Client: The target is the ribonuclease P protein component from a Clostridiales bacterium.

Target sequence: MQQQYRIRKNGHFRFVYRRGKHASGKLIRLHYVKARRIQVGFSVSRQVGGAVTRNLVKRRLRESFRHLIPDVKGGHYVFTANPASALASYQELSNQMRALLSRVDALKGAP

Starting nanobody, numbered sequentially: QVQLVESGGGLVQAGDSLTLSCAASGRTSGITSMGWFRQHPGKEREFVASIRWRTGTTYYADSVKGRFTISRDDVKNMVYLQMNSLKPEDTAVYYCAALAVTPRGTPLGETLYWGQGTQVTVSS

Modelled complex:
Amino acid sequence: MQQQYRIRKNGHFRFVYRRGKHASGKLIRLHYVKARRIQVGFSVSRQVGGAVTRNLVKRRLRESFRHLIPDVKGGHYVFTANPASALASYQELSNQMRALLSRVDALKGAP
Amino acid sequence: QVQLVESGGGLVQAGDSLTLSCAASGRTSGITSMGWFRQHPGKEREFVASIRWRTGTTYYADSVKGRFTISRDDVKNMVYLQMNSLKPEDTAVYYCAALAVTPRGTPLGETLYWGQGTQVTVSS
Repeated sequence: MQQQYRIRKNGHFRFVYRRGKHASGKLIRLHYVKARRIQVGFSVSRQVGGAVTRNLVKRRLRESFRHLIPDVKGGHYVFTANPASALASYQELSNQMRALLSRVDALKGAP
Repeated sequence: QVQLVESGGGLVQAGDSLTLSCAASGRTSGITSMGWFRQHPGKEREFVASIRWRTGTTYYADSVKGRFTISRDDVKNMVYLQMNSLKPEDTAVYYCAALAVTPRGTPLGETLYWGQGTQVTVSS
């Protein structure tokens, strides 16, 4: 993930959680605040598993979003992995991400 | 719907082995993954092990790797957790979980099912 897209400060995460639209699926949750520039953060709790599992899930989420950057509106995005994400393949995580983006109206050119 | 029933929990001594079983019934054709989570007293559930249904690929939490083995019987729709060299810190309620695509599912149509849990207690 290119560094200019990353949310790094805890206060920024808390702002998006507090003010954002949200959508939830079984594997991940999304909070979204409309803004001019794209910024994204990923949160994977210890419930997901040990460090290896958490890093794998986080990497899959980062790669999924990176491929969607051309398709998303400007804004601040926080994706949170639920424990069930440890059961999911890359494709299952990626599919849910796109569906959540649609639900918060974050995709460009929606019909 | 998918129903999950765990069995095989109990009280054992450190160093002992146990096998947990989880039987899946109902609309099981959509299951893509099954696995085990555990909940220590006063803590949130944590991942233990999972198996991808079609390929048989397994994943383990670092804390159990080398001691626990997950396996499946895809004819009987059973998942097993063989727990060897048990330690007091393995004491928890163990939950079977299944991830399934529903017949009418969209990407958000994956459904997560949980069993009722089975207690494993390891005394020193």

Consultant: All structures and binding changes discussed here are computed predictions, not experimental observations.

Client: What do S33A and R104S do to the nanobody?

Consultant: Ser33, in CDR1, rests against target Leu87 and hydrogen-bonds to its backbone, while Arg104, in CDR3, has no lasting contact. The mutant scores about level with the starting design, which remains the parent sequence. Ala33 loses the bond and only grazes Leu87, and Ser104 stays free, so that bond may be dispensable.

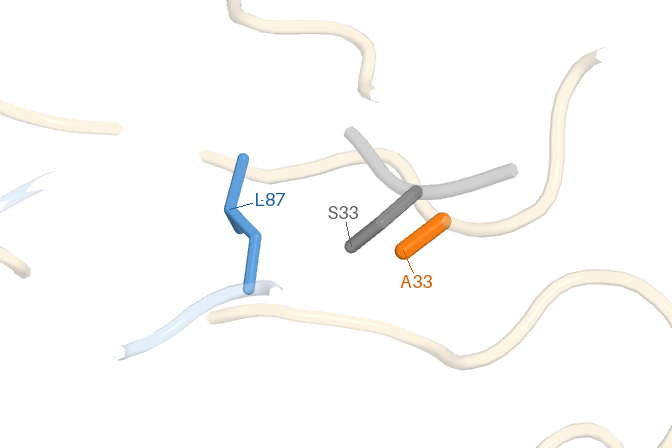
S33A beside target Leu87, with the old side chain in gray, the new one in orange and the target in blue. Throughout, dashed lines are the polar contacts of just the one model drawn; the text counts only contacts that most of the models share.

Client: How about G35V with R52Y?

Consultant: Gly35 just brushes target Leu87. Arg52, in CDR2, hydrogen-bonds to that leucine's backbone and forms a salt bridge with target Glu92. The pair brings a large predicted loss, with no reliable bound structure. Tyrosine cannot keep the salt bridge and valine may crowd the leucine, so either could be responsible.

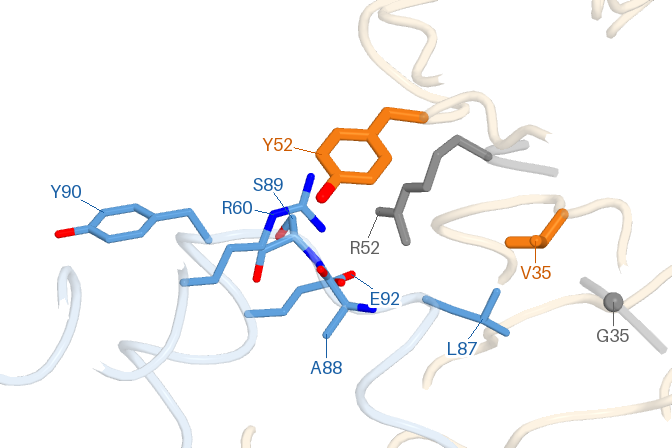
R52Y and G35V, with target residues including Arg60, Leu87 and Glu92.

Client: And A98F with T111Q?

Consultant: Both lie in CDR3, where Ala98 lightly touches target Leu87 and Thr111 grazes target Lys26. This mutant scores far below the parent sequence, and its placement is uncertain. Perhaps phenylalanine has no room near the leucine, although the two effects cannot be separated.

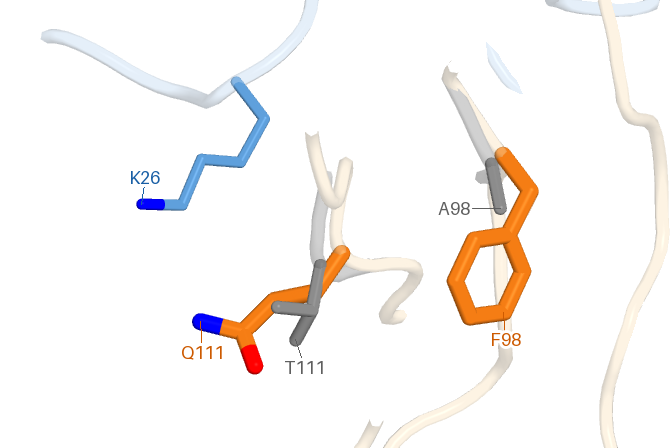
T111Q and A98F laid onto the parent's pose, with target Lys26.

Client: What happens with S33L and L112W?

Consultant: Ser33 bonds to the backbone of target Leu87, and Leu112, in CDR3, lies against target Ala84. The predicted loss is large, leaving no trustworthy complex to inspect. Both replacements add bulk, and one or both may overfill the available space.

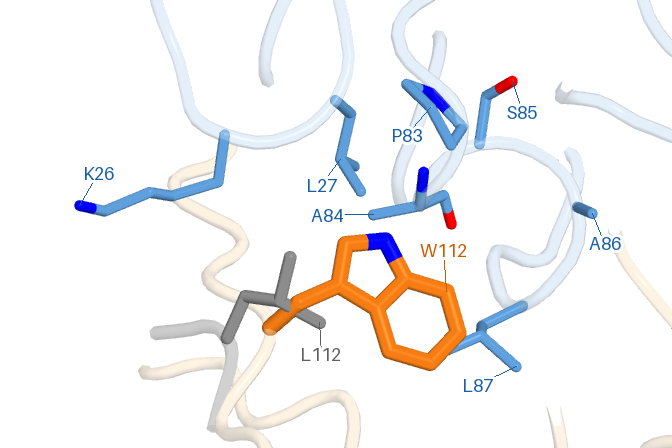
L112W laid onto the parent's pose, among target residues including Lys26, Ala84 and Leu87.

Client: What about E110Y with L112F?

Consultant: Glu110 only skims target Lys26, Glu92 and Gln96, while Leu112 meets target Ala84. Together these mutations give a large predicted gain, and the mutant becomes the parent sequence. Tyr110 lies against target Leu27 and Glu92, and Phe112 spans target Lys26, Ala84 and Leu87. The binder's Phe47 and Ser50 now also close on Leu87. The rings probably cover this partly nonpolar surface better, and removing an acid near Glu92 may ease repulsion, but neither mutation can take sole credit.

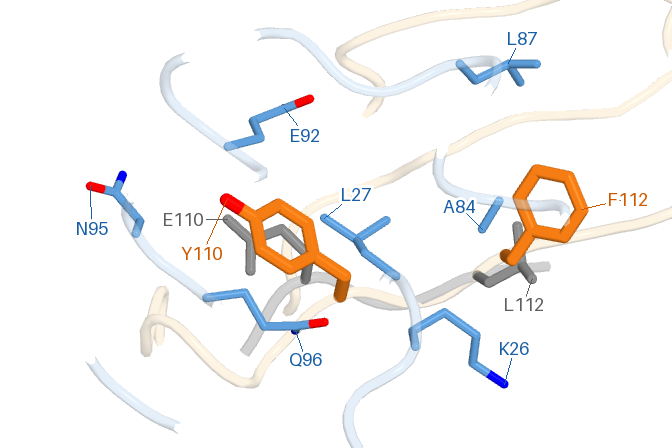
E110Y and L112F, with target residues including Lys26, Leu27, Ala84, Leu87 and Glu92.

Client: How does P107D fare?

Consultant: Pro107 touches target Ala99, and its backbone hydrogen-bonds to target Gln96. The mutant scores above the parent sequence and is carried forward. Asp107 makes only faint contact with those helix residues, so the contacts do not explain the result. Replacing a rigid proline might let CDR3 settle differently.

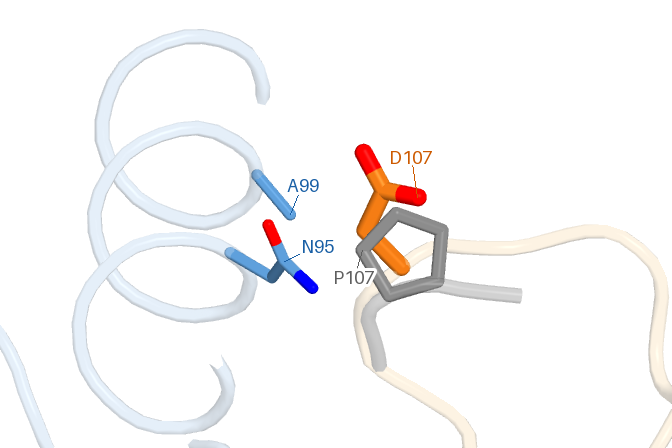
P107D beside target Asn95 and Ala99.

Client: What does T111D do?

Consultant: Thr111 is in marginal contact with target Lys26. Predicted binding is essentially unchanged, so threonine stays. Asp111 engages the lysine no more closely, which suggests that a nearby opposite charge is not enough to make a useful salt bridge.

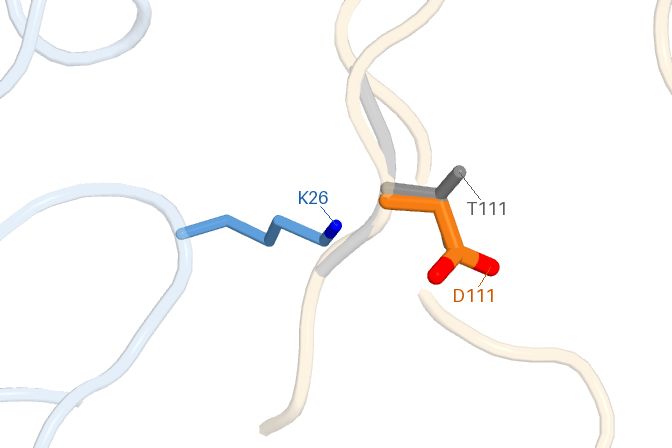
T111D beside target Lys26.

Client: And F112Y?

Consultant: Phe112 nestles against target Lys26, Ala84 and Leu87. Adding one hydroxyl causes a large predicted loss. Tyr112 keeps Lys26 and Ala84 but loses Leu87, as do the binder's Phe47 and Ser50. The polar group probably fits poorly in this snug, nonpolar spot and disturbs the surrounding packing.

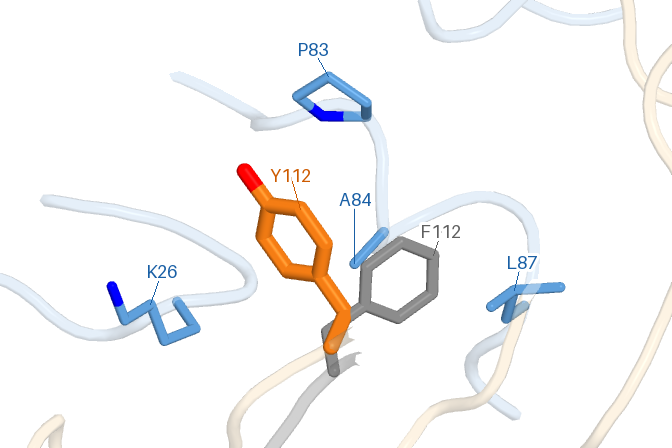
F112Y among target Lys26, Pro83, Ala84 and Leu87.

Client: What comes of S33A with G105P?

Consultant: Ser33 still touches and bonds to target Leu87, whereas Gly105 has no consistent partner. There is a predicted gain, and both mutations join the parent sequence. Ala33 rests on Leu87 without the bond, and the backbone of Pro105 hydrogen-bonds to target Arg103. Proline may hold CDR3 in a useful shape, though neither change appears alone.

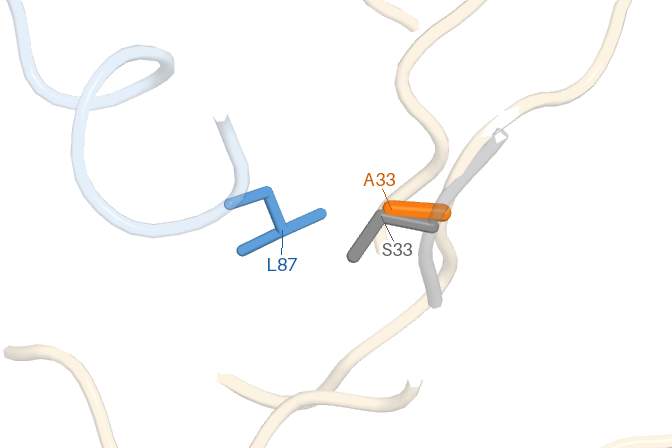
S33A next to target Leu87.

Client: What does T111D do in this background?

Consultant: Thr111 still sits at the edge of target Lys26. The mutant scores about the same and is not kept. Asp111 hardly reaches the lysine, and the binder's Phe112 loses its contact there at no evident net cost.

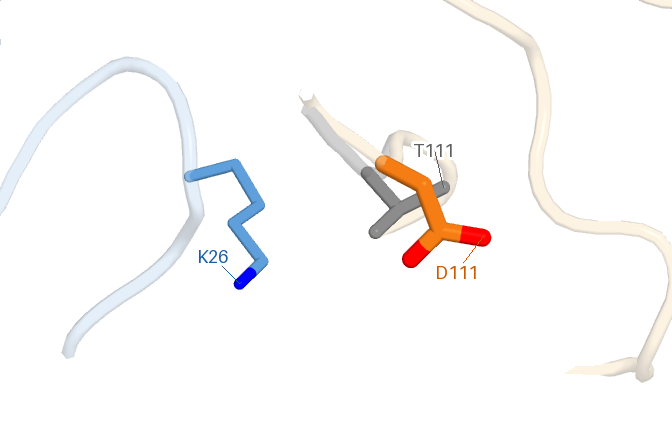
T111D with target Lys26.

Client: How about T57I with P103T?

Consultant: Neither Thr57 in CDR2 nor Pro103 in CDR3 has a stable contact with the target. No real gain or loss is predicted, and the parent sequence stands. The replacements also stay clear, which probably explains the indifference.

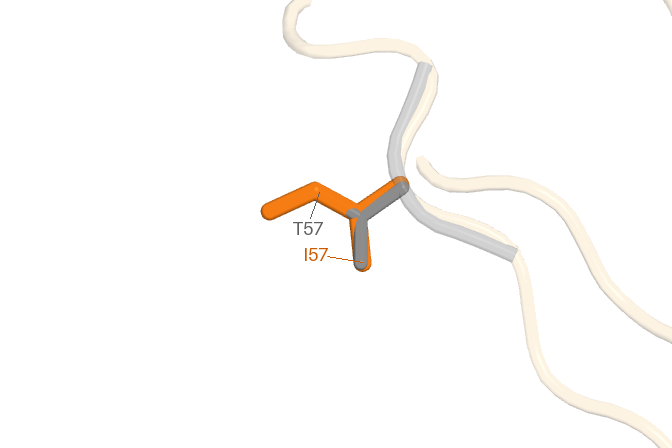
T57I, with no target residue near enough to draw.

Client: And G30S with T111D?

Consultant: Gly30 has no regular partner, and Thr111 grazes target Lys26. This pair scores on a par with the parent sequence and is set aside. Neither replacement adds contact. Elsewhere, binder Phe47 gains a backbone hydrogen bond with target Gln47 and binder Leu108 reaches target Arg103, so extra contacts need not mean a predicted gain.

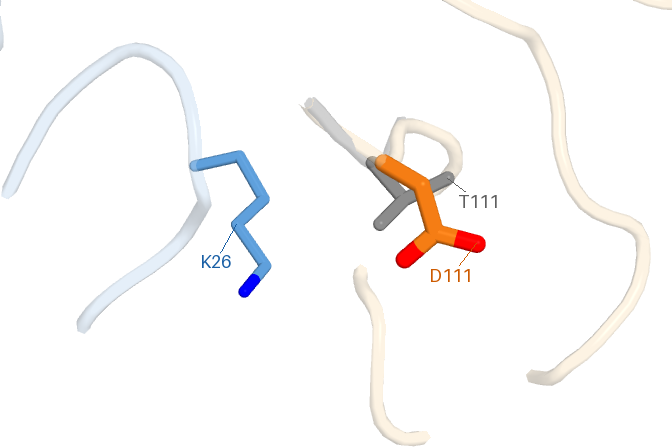
T111D near target Lys26.

Client: What about T57I alone?

Consultant: Thr57 holds no persistent contact. The prediction hardly moves, and threonine is retained. Ile57 finds no partner either, so its greasier side chain presumably has nothing to bury against.

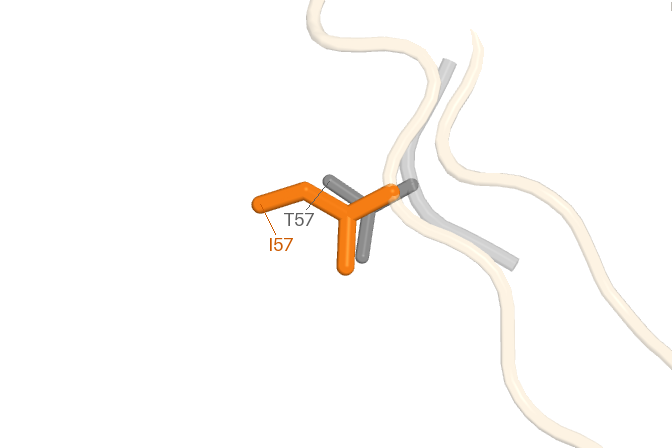
T57I, with no target residue within drawing range.

Client: What is the effect of T106L?

Consultant: Thr106 brushes target Arg103. The mutant scores roughly even with the parent sequence, which stays. Leu106 touches the arginine just as faintly, suggesting that this side chain lies at the rim of the interface.

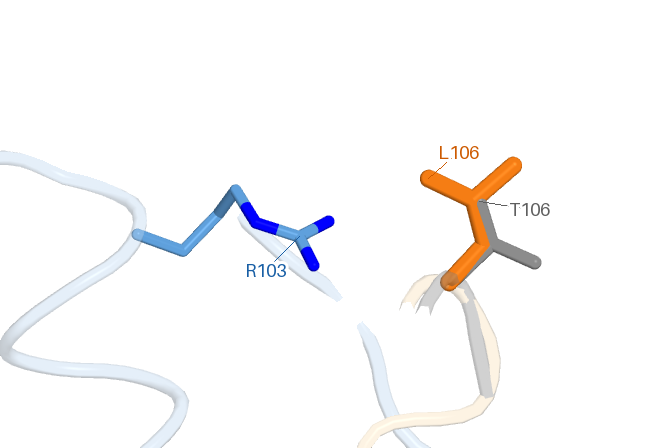
T106L beside target Arg103.

Client: And T106S with L108D?

Consultant: Thr106 skims target Arg103. Leu108 lies along the target helix at Gln96, Ala99 and Leu100, with a backbone hydrogen bond to Gln96. The result is a predicted loss. Ser106 loses touch, while Asp108 keeps the backbone bond but turns to target Gly25 and Lys26, bonding to the lysine's backbone. Hydrogen bonds from binder Pro105 to target Arg103 and from binder Tyr110 to target Asn95 disappear. Losing nonpolar cover on the helix is a plausible cause, though T106S may contribute.

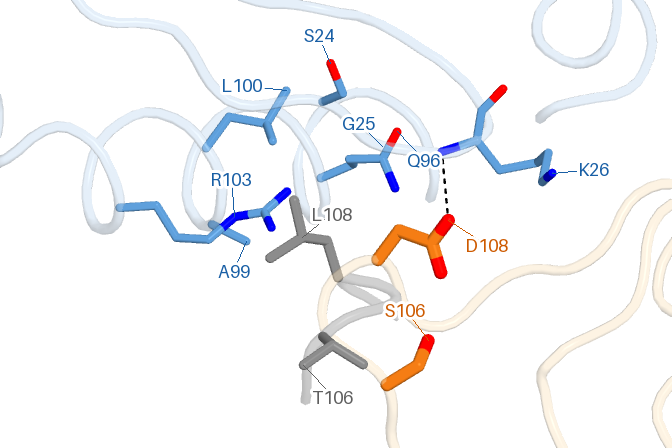
L108D and T106S, with target residues including Lys26, Gln96, Leu100 and Arg103.

Client: How does Y110K do?

Consultant: Tyr110 now contacts target Leu27, Glu92, Asn95 and Gln96, and hydrogen-bonds to Asn95. Lysine scores below it. Lys110 forms a salt bridge with Glu92 but gives up the other partners, and binder Pro105 loses its bond to target Arg103. A charge pair apparently cannot replace the ring's broad coverage.

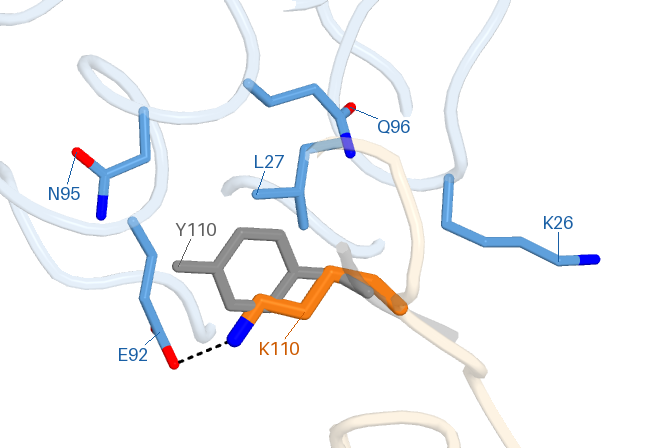
Y110K among target Lys26, Leu27, Glu92, Asn95 and Gln96.

Client: What about S50T with Y110S?

Consultant: Ser50 sits against target Leu87, while Tyr110 links target Leu27 to the helix carrying Glu92. This mutant scores far below the parent sequence. Thr50 keeps its contact, but Ser110 offers only a hydrogen bond to target Gln96. Binder Pro105 loses its bond to target Arg103 and binder Phe112 leaves target Lys26, although new contacts form elsewhere. The missing ring is a likely factor, consistent with Y110K, but S50T may share the cost.

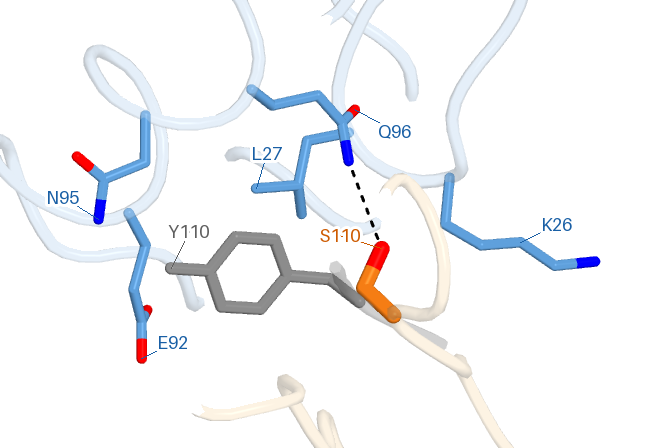
Y110S with target Lys26, Leu27, Glu92, Asn95 and Gln96.

Client: How do A98G and L108F fare?

Consultant: Ala98 grazes target Leu87, and Leu108 covers target Gln96, Ala99 and Leu100. Predicted binding holds steady, and neither mutation is adopted. Gly98 remains marginal. Phe108 keeps leucine's contacts and adds target Ser24 and Arg103, while binder Pro105 loses its bond to Arg103. Position 108 seems to tolerate a larger nonpolar side chain, at least alongside Gly98.

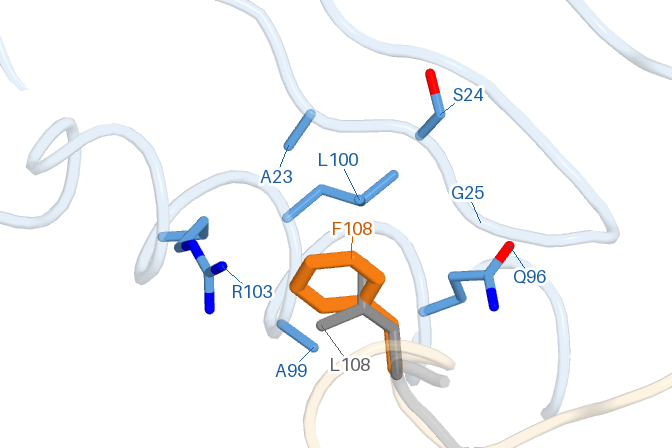
L108F, with target residues including Ser24, Gln96, Ala99, Leu100 and Arg103.

Client: And A97D with L99R?

Consultant: Ala97 lightly touches target Leu87, and the binder's Leu99 is tucked against target Leu27, Leu87 and Ala88. A large loss is predicted, with no dependable bound arrangement. Both mutations bring charge toward a nonpolar patch, where shedding water would probably be costly, and either could be to blame.

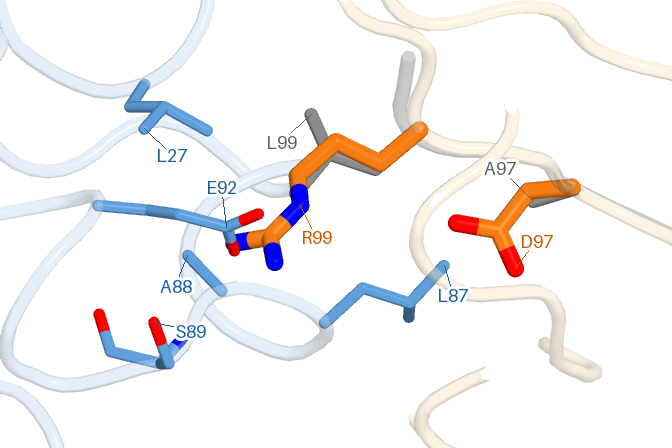
L99R and A97D laid onto the parent's pose, with target residues including Leu27, Leu87 and Ala88.

Client: Which design is best overall?

Consultant: The one carrying S33A, G105P, P107D, E110Y and L112F. It scores far above the start, and its interface is predicted with confidence.

Its sequence is: QVQLVESGGGLVQAGDSLTLSCAASGRTSGITAMGWFRQHPGKEREFVASIRWRTGTTYYADSVKGRFTISRDDVKNMVYLQMNSLKPEDTAVYYCAALAVTPRPTDLGYTFYWGQGTQVTVSS

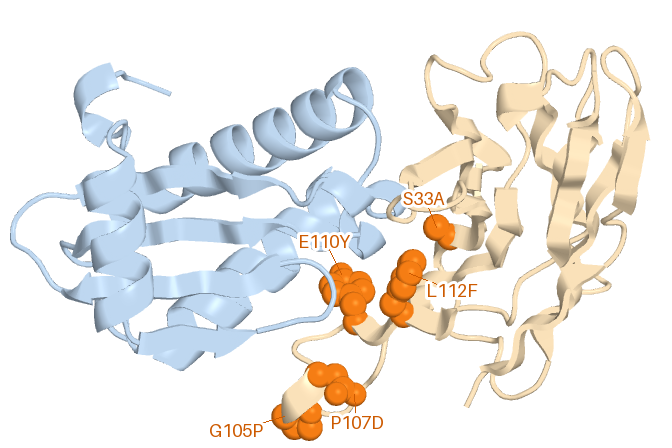
The whole final complex, with the target in pale blue, the binder in pale orange and side chains that differ from the start as orange spheres.

Client: So what does this target want from a binder?

Consultant: The predictions favor a close, mostly nonpolar enclosure for target Leu87, built from the binder's Ala33, Phe37, Phe47, Ser50, Leu99 and Phe112. At its edge, binder Arg52 bonds to the Leu87 backbone and pairs with target Glu92, which also hydrogen-bonds to binder Thr32.

In CDR3, they favor phenylalanine at 112, a broad aromatic side chain such as tyrosine at 110, and leucine or phenylalanine at 108 against the target helix around Gln96 and Leu100. Aspartate is preferred to proline at 107, and Pro105 is favored in company with Ala33. The substitutions at binder positions 30, 57 and 103 make little difference, as do T106L and T111D.

They argue against a hydroxyl on the ring at 112 and against trading Tyr110 for a salt bridge. Less certainly, since those mutations come in pairs, they also warn against removing Arg52, placing an acid at 108, or pushing charge or excess bulk into the space around target Leu87.